A nanobody against a HicA family toxin

The surface that this nanobody covered on its target, a HicA family toxin of a type II toxin-antitoxin system, consisted mostly of loops, with part of a helix at one side. It offered proline, isoleucine and aromatic side chains for nonpolar packing, interspersed with glutamates and accessible backbone groups.

Target sequence: MRLTPISQPELIKALHRLGWEGPIYRSDHPFMIKEGRPPLKIANPHGEDISIDLLIRILRQAGISRKDWLQARLGK

Starting nanobody: QLQLVESGGGLVQAGGSLRLSCTASGSTSLMGWFRQGPGKEREFVAVIIISRGNTYYVDSVKGRFTISRDNAKNTLYLQMNSLKSEDTAVYYCAATTPENRYKYYWGKGTRVTVSS

In silico complex, binder last:
Amino acid sequence: MRLTPISQPELIKALHRLGWEGPIYRSDHPFMIKEGRPPLKIANPHGEDISIDLLIRILRQAGISRKDWLQARLGK
Amino acid sequence: QLQLVESGGGLVQAGGSLRLSCTASGSTSLMGWFRQGPGKEREFVAVIIISRGNTYYVDSVKGRFTISRDNAKNTLYLQMNSLKSEDTAVYYCAATTPENRYKYYWGKGTRVTVSS
Repeated sequence: MRLTPISQPELIKALHRLGWEGPIYRSDHPFMIKEGRPPLKIANPHGEDISIDLLIRILRQAGISRKDWLQARLGK
Repeated sequence: QLQLVESGGGLVQAGGSLRLSCTASGSTSLMGWFRQGPGKEREFVAVIIISRGNTYYVDSVKGRFTISRDNAKNTLYLQMNSLKSEDTAVYYCAATTPENRYKYYWGKGTRVTVSS
């Protein structure tokens, strides 16, 4: 199964399933935290879905495998 | 509706200490401190995840500030040591609830002024 775009609220829900906490707002965008990881900034693309390209960058920064991401997106 | 009341701000000399308090009117999922200095955007300072107890700090305050809470009093603390002039700001308590971890509630803020 391949990556697809995702809304910011659904991204945050999936990140919660992967053990990330937040969202934490500073100004116009949130970040998420997880013990042992740097803070993860979440893009805020003005109501549009987060693109595949941006999602790949987020997953790399978070250290999340494609397999774990696809499971979390499906609510598993 | 969750209400947050901060206290403990004041004037302190550089190198000094202050302890901020924030009392929540109900159950919280995440509690933390943010600050806004003169001419700056509001920035994250520290957070505690209520269910797990883990904490997180912005790098500029690590080793100097300690976030903690007293569950019996439903009160969040920020112990600020080795204060610097750049710590001068209005400090805001912030929290989410277990029912909606997406919605932030904010206190009115407490002013901290660090003089040299």

All structures here were computed, and every statement about binding is a prediction drawn from a modelled interface, not a measurement. Residues are numbered sequentially along each chain, without an antibody numbering scheme.

In the starting model, the binder's L30, F34 and F44 gathered around target I24, and F44 also met target F31. Binder I49 rested against target E21, while binder Y56 lay on target I33 and P39 and formed a hydrogen bond with the backbone of R37. The third binding loop, CDR3, brought R101, Y102 and Y104 to the target's helix and the loop that follows it. Each candidate was made from the working design, the best one up to that point, and compared with it.

The first candidate, Y104F, was predicted to bind far more weakly. The tyrosine had packed against target P23 and Y25 and formed a hydrogen bond with the P23 backbone. With phenylalanine, the binder could not be placed reliably on the target. Since the two residues differ only by a hydroxyl, a polar group on the ring probably mattered here.

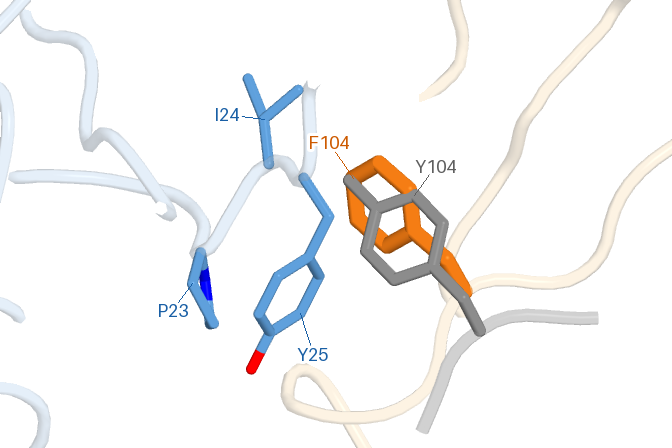
Y104F is shown beside target P23, I24 and Y25, with the old side chain gray, the new one orange and the target's residues blue. Dashes in these pictures mark polar contacts in a single prediction; a bond that most other predictions lack is treated as absent in the text.

Y102H, two residues earlier in CDR3, left computed binding about where it was. Histidine lay against target I12 and P23 just as tyrosine had, so a smaller, more polar ring apparently covered this nonpolar patch equally well. The mutation was not carried forward.

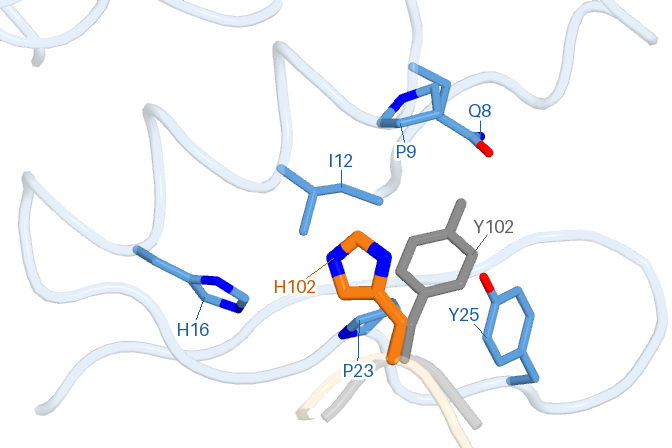
Y102H is shown with target I12, H16 and P23 among its neighbours.

With Y104L, the modelled interaction became much weaker. No dependable bound arrangement emerged to replace the tyrosine's contacts with target P23 and Y25. Leucine has neither a flat ring nor a side-chain hydrogen-bond donor, and hydrophobic bulk alone seemed inadequate at this site.

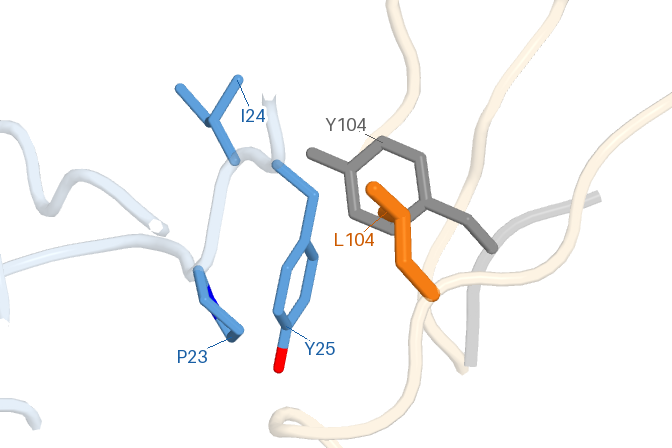
Y104L is shown against the target stretch from P23 to Y25.

L30Y, in the first binding loop, was expected to hurt binding. Leucine had made an aliphatic contact with target I24, whereas the tyrosine variant was too uncertainly positioned for its contacts to be read. A larger, more rigid side chain may have fitted poorly among the groups already surrounding I24. Leucine stayed.

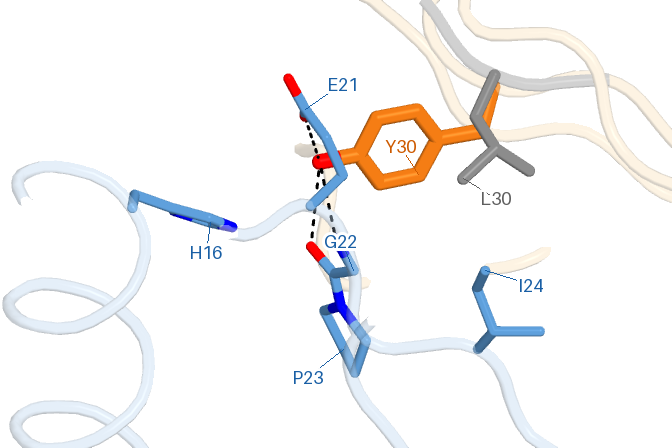
L30Y is shown near target E21, G22, P23 and I24.

The CDR3 mutation R101K was predicted to be harmless, though it offered no gain and was not adopted. Arginine had leaned on target H16 and formed a salt bridge with E21, while lysine only grazed H16, G22 and P23. That this loss was tolerated suggested that a positive charge near the glutamate could suffice without a close ion pair.

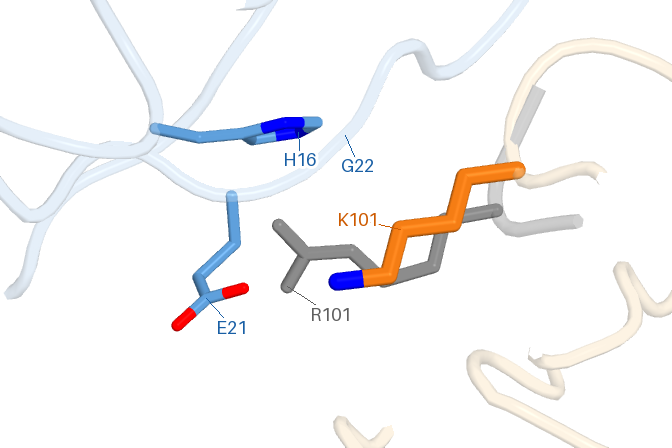
R101K is shown with target H16, E21 and G22.

Computed binding went down with Y104M. The model gave no trustworthy placement in which to look for the former contacts with target P23 and Y25. Methionine is long and adapts readily to nonpolar surfaces, but its side chain cannot donate a hydrogen bond, which may be why it made a poor substitute for tyrosine.

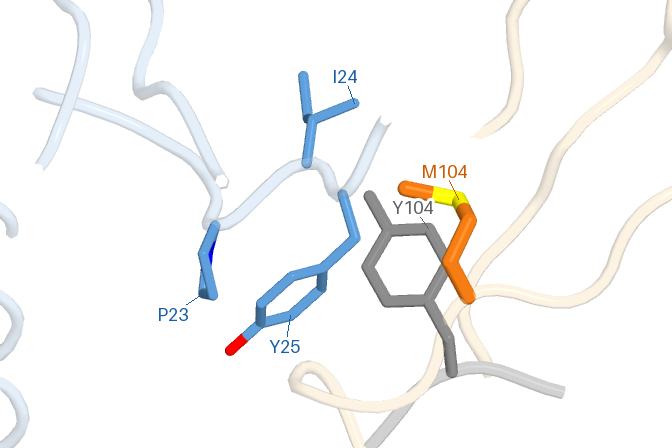
Y104M is shown alongside target P23, I24 and Y25.

Y104S weakened the modelled interaction as well, again leaving the binder's position unresolved. Serine retains a hydroxyl but holds it close to the main chain. It presumably lacked both the reach to the target's P23 backbone and the broad face that tyrosine had laid against P23 and Y25.

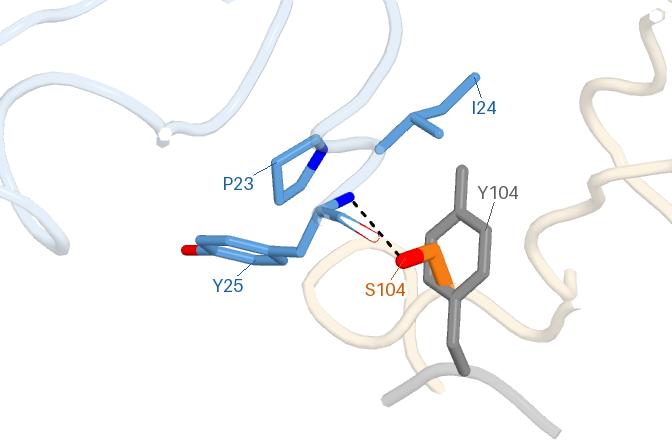
Y104S is shown next to target residues P23 through Y25.

The candidate carrying R101Q was predicted to bind more weakly. Where arginine had engaged target H16 and E21, glutamine yielded no reliable picture of the complex. Glutamine is polar and fairly long but neutral, so the contrast with lysine pointed to charge as the useful property. The starting nanobody remained the working design.

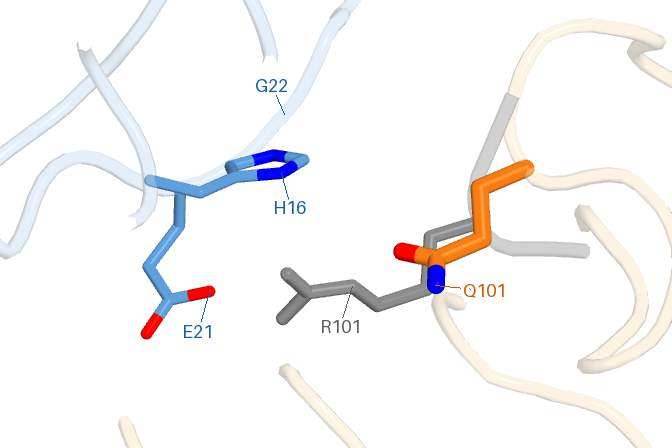
R101Q is shown in the vicinity of target H16, E21 and G22.

I49A, in the second binding loop, made no appreciable difference to computed binding. Alanine still touched target E21. Elsewhere, binder L30 picked up a contact with target G22, and binder F34 lost its contact with target I24. The extra bulk of isoleucine thus appeared dispensable, but removing it brought no advantage and I49 was retained.

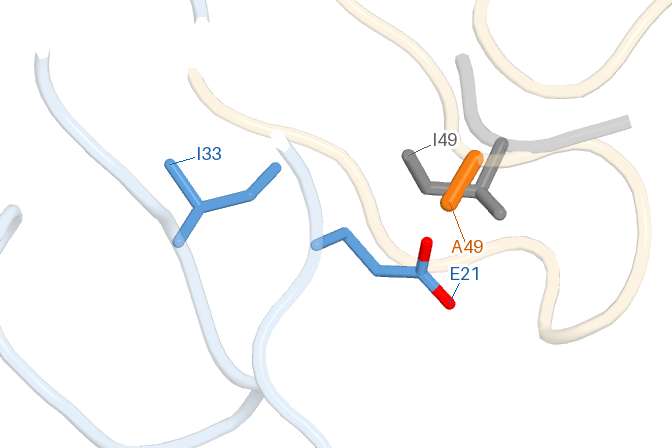
I49A is shown with target E21 and I33.

Y102D was predicted to be neutral for binding and was set aside. The ring's packing against target I12 and P23 gave way to glancing contacts with I12, H16, G22 and P23. Because even a short, charged residue could stand in for it, the tyrosine was probably contributing little overall.

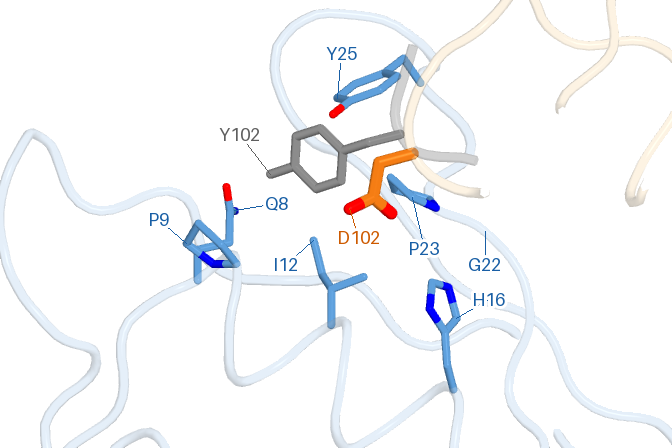
Y102D is shown amid target residues including I12, H16, G22 and P23.

With N54Y, in the second binding loop, the modelled interaction got stronger. Asparagine had scarcely reached target E35, whereas tyrosine spread across I33, K34 and E35. An aromatic ring can lie against both an isoleucine and the nonpolar portions of charged residues, and this added coverage plausibly outweighed two contacts lost elsewhere, binder F34 with target I24 and binder Y104 with target Y25. This candidate became the working design.

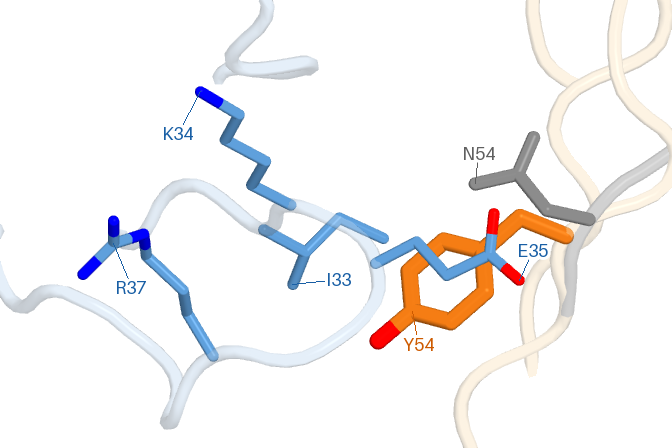
N54Y is shown by the target loop bearing I33, K34, E35 and R37.

On that background, Y102W left predicted binding essentially unchanged. In the working design, Y102 packed against target I12 and P23 and also formed a hydrogen bond with the K13 backbone. Tryptophan gave up that bond and extended the packing to P9 and H16, while binder R52 gained a salt bridge with target E35. The wider footprint produced no evident net benefit, and the mutation was not kept.

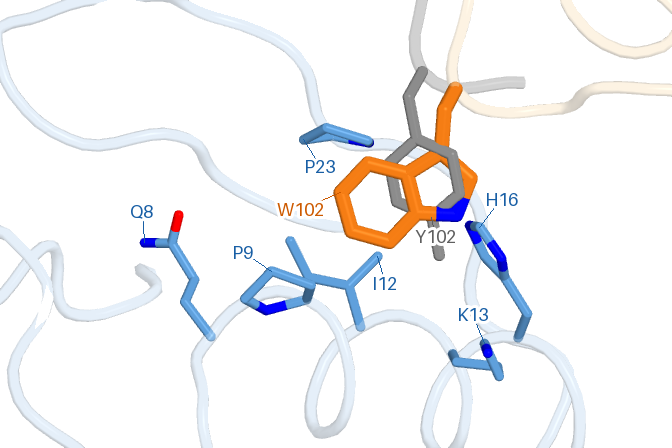
Y102W is shown with target P9, I12, K13, H16 and P23.

Computed binding went up with Y102V. Valine kept only the packing against target P23, relinquishing I12 and the hydrogen bond to K13, and the binder's framework residue V47 came into contact with target I24. A compact, branched, nonpolar side chain may have let the surrounding interface settle more favourably, although the contacts alone did not account for the gain. Y102V joined N54Y in the working design.

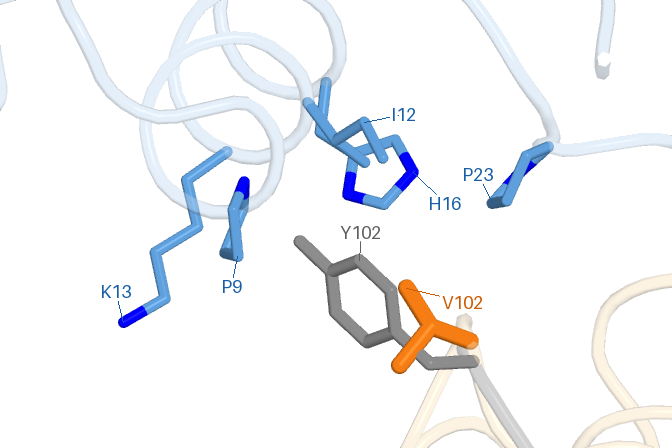
Y102V is shown near target I12, K13, H16 and P23.

R101V was predicted to be harmful. Valine preserved the packing against target H16 but could not form arginine's salt bridge with E21. Binder R52 paired with that glutamate instead, apparently without making up the loss, which suggested that the positive charge was best supplied from position 101.

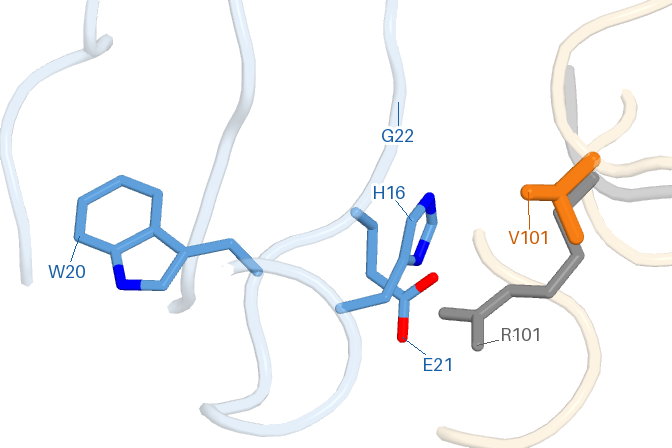
R101V is shown beside target H16, W20, E21 and G22.

R101T also lowered computed binding. Threonine merely brushed target H16 and G22, so both the firm contact with the histidine and the salt bridge with E21 were gone. As with glutamine and valine, the missing charge was the likeliest common cause, and arginine stayed in place.

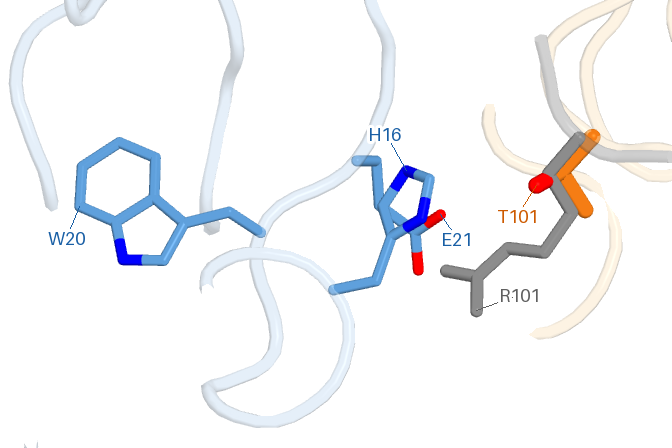
R101T is shown with target H16, W20 and E21.

The I49R candidate was predicted to bind more weakly and was dropped. In the working design, isoleucine packed against target E21 and I33. Arginine kept the E21 contact, added a salt bridge to it and formed a hydrogen bond with the G19 backbone, while binder Y104 regained packing against target P23. The contact with I33 was lost, but the tally of contacts did not readily explain the decline. One possibility was that confining a long, charged side chain and stripping away its water cost more than the new bonds returned, especially with binder R101 already paired to E21.

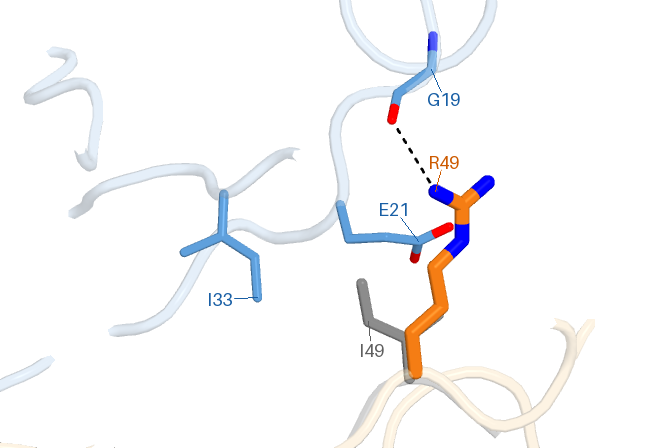
I49R is shown among target G19, E21 and I33.

Y104W was predicted to bind more tightly. By this stage, the tyrosine's only clear contact in the working design was its hydrogen bond with the target's P23 backbone. Tryptophan maintained a bond to that backbone and added packing against I24. Like tyrosine, and unlike phenylalanine, leucine, methionine or serine, it combines an aromatic surface with a hydrogen-bond donor, and its larger ring system probably covered the loop better. The mutation entered the working design.

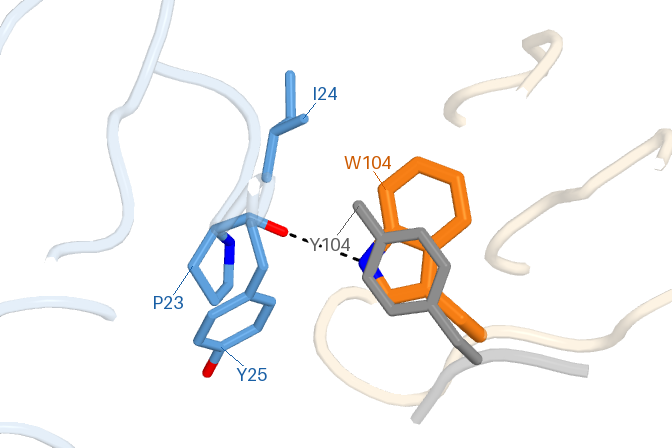
Y104W is shown against target P23, I24 and Y25.

The modelled interaction got weaker with Y54K. Tyrosine had been in contact with both I33 and E35 of the target, while lysine touched only E35 and formed no salt bridge despite its complementary charge. This part of the target seemed to reward a broad ring that reached the isoleucine more than a positive charge near the glutamate, so Y54 remained.

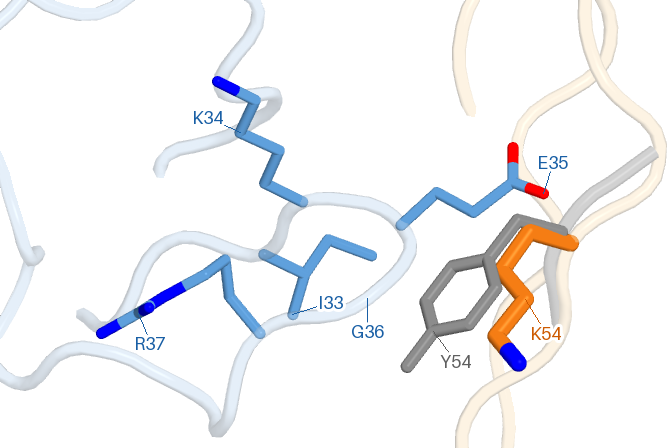
Y54K is shown along the target loop from I33 to R37.

I49T was expected neither to help nor to hurt binding, and it was not taken forward. Threonine held the contact with target E21 and let go of I33. Together with the alanine result, this implied that position 49 had little need to reach I33, and that losing that contact was unlikely to be the whole reason arginine had fared poorly.

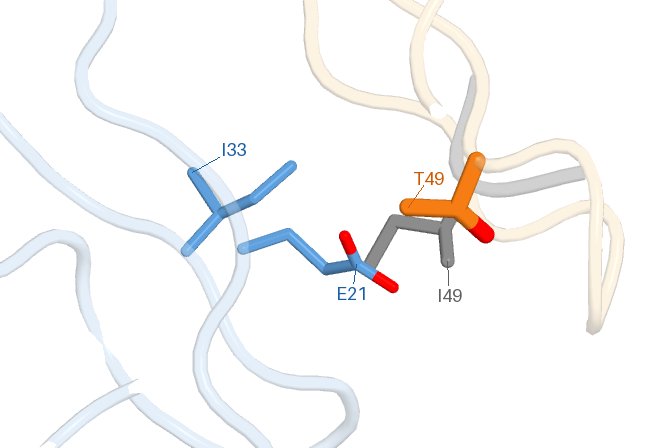
I49T is shown next to target E21 and I33.

The best design of the series was N54Y+Y102V+Y104W. It was predicted to bind far more tightly than the starting nanobody, although its interface was modelled with only moderate confidence.

Final nanobody: QLQLVESGGGLVQAGGSLRLSCTASGSTSLMGWFRQGPGKEREFVAVIIISRGYTYYVDSVKGRFTISRDNAKNTLYLQMNSLKSEDTAVYYCAATTPENRVKWYWGKGTRVTVSS

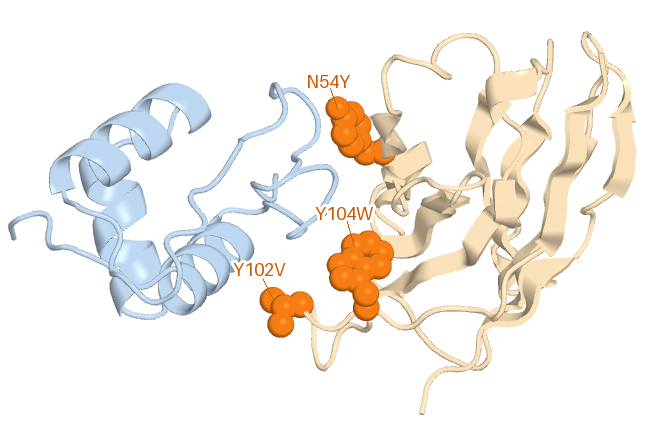
The whole final complex is shown with the target pale blue, the binder pale orange and the side chains of N54Y+Y102V+Y104W as orange spheres.

For this target, the predictions favoured aromatic side chains on two loop segments and a positive charge beside the helix. Binder position 104 did best with a ring carrying a hydrogen-bond donor, tryptophan above tyrosine, at target P23 and I24. Position 54 preferred tyrosine across target I33 and E35. Position 101 called for a basic residue near target H16 and E21, with lysine matching arginine in the starting background. Position 102 tolerated varied chemistry but did best with a compact valine on target P23, and position 49 accepted uncharged residues of small or moderate size. Around these, binder L30, F44 and Y56 covered the nonpolar surface formed by target I24, F31, I33 and P39, though F44 and Y56 were never varied.

The predictions disfavoured a small or purely nonpolar side chain at binder position 104, a neutral one at 101, tyrosine at 30, and arginine at 49 or lysine at 54, even though each of those last two positions lay beside a target glutamate.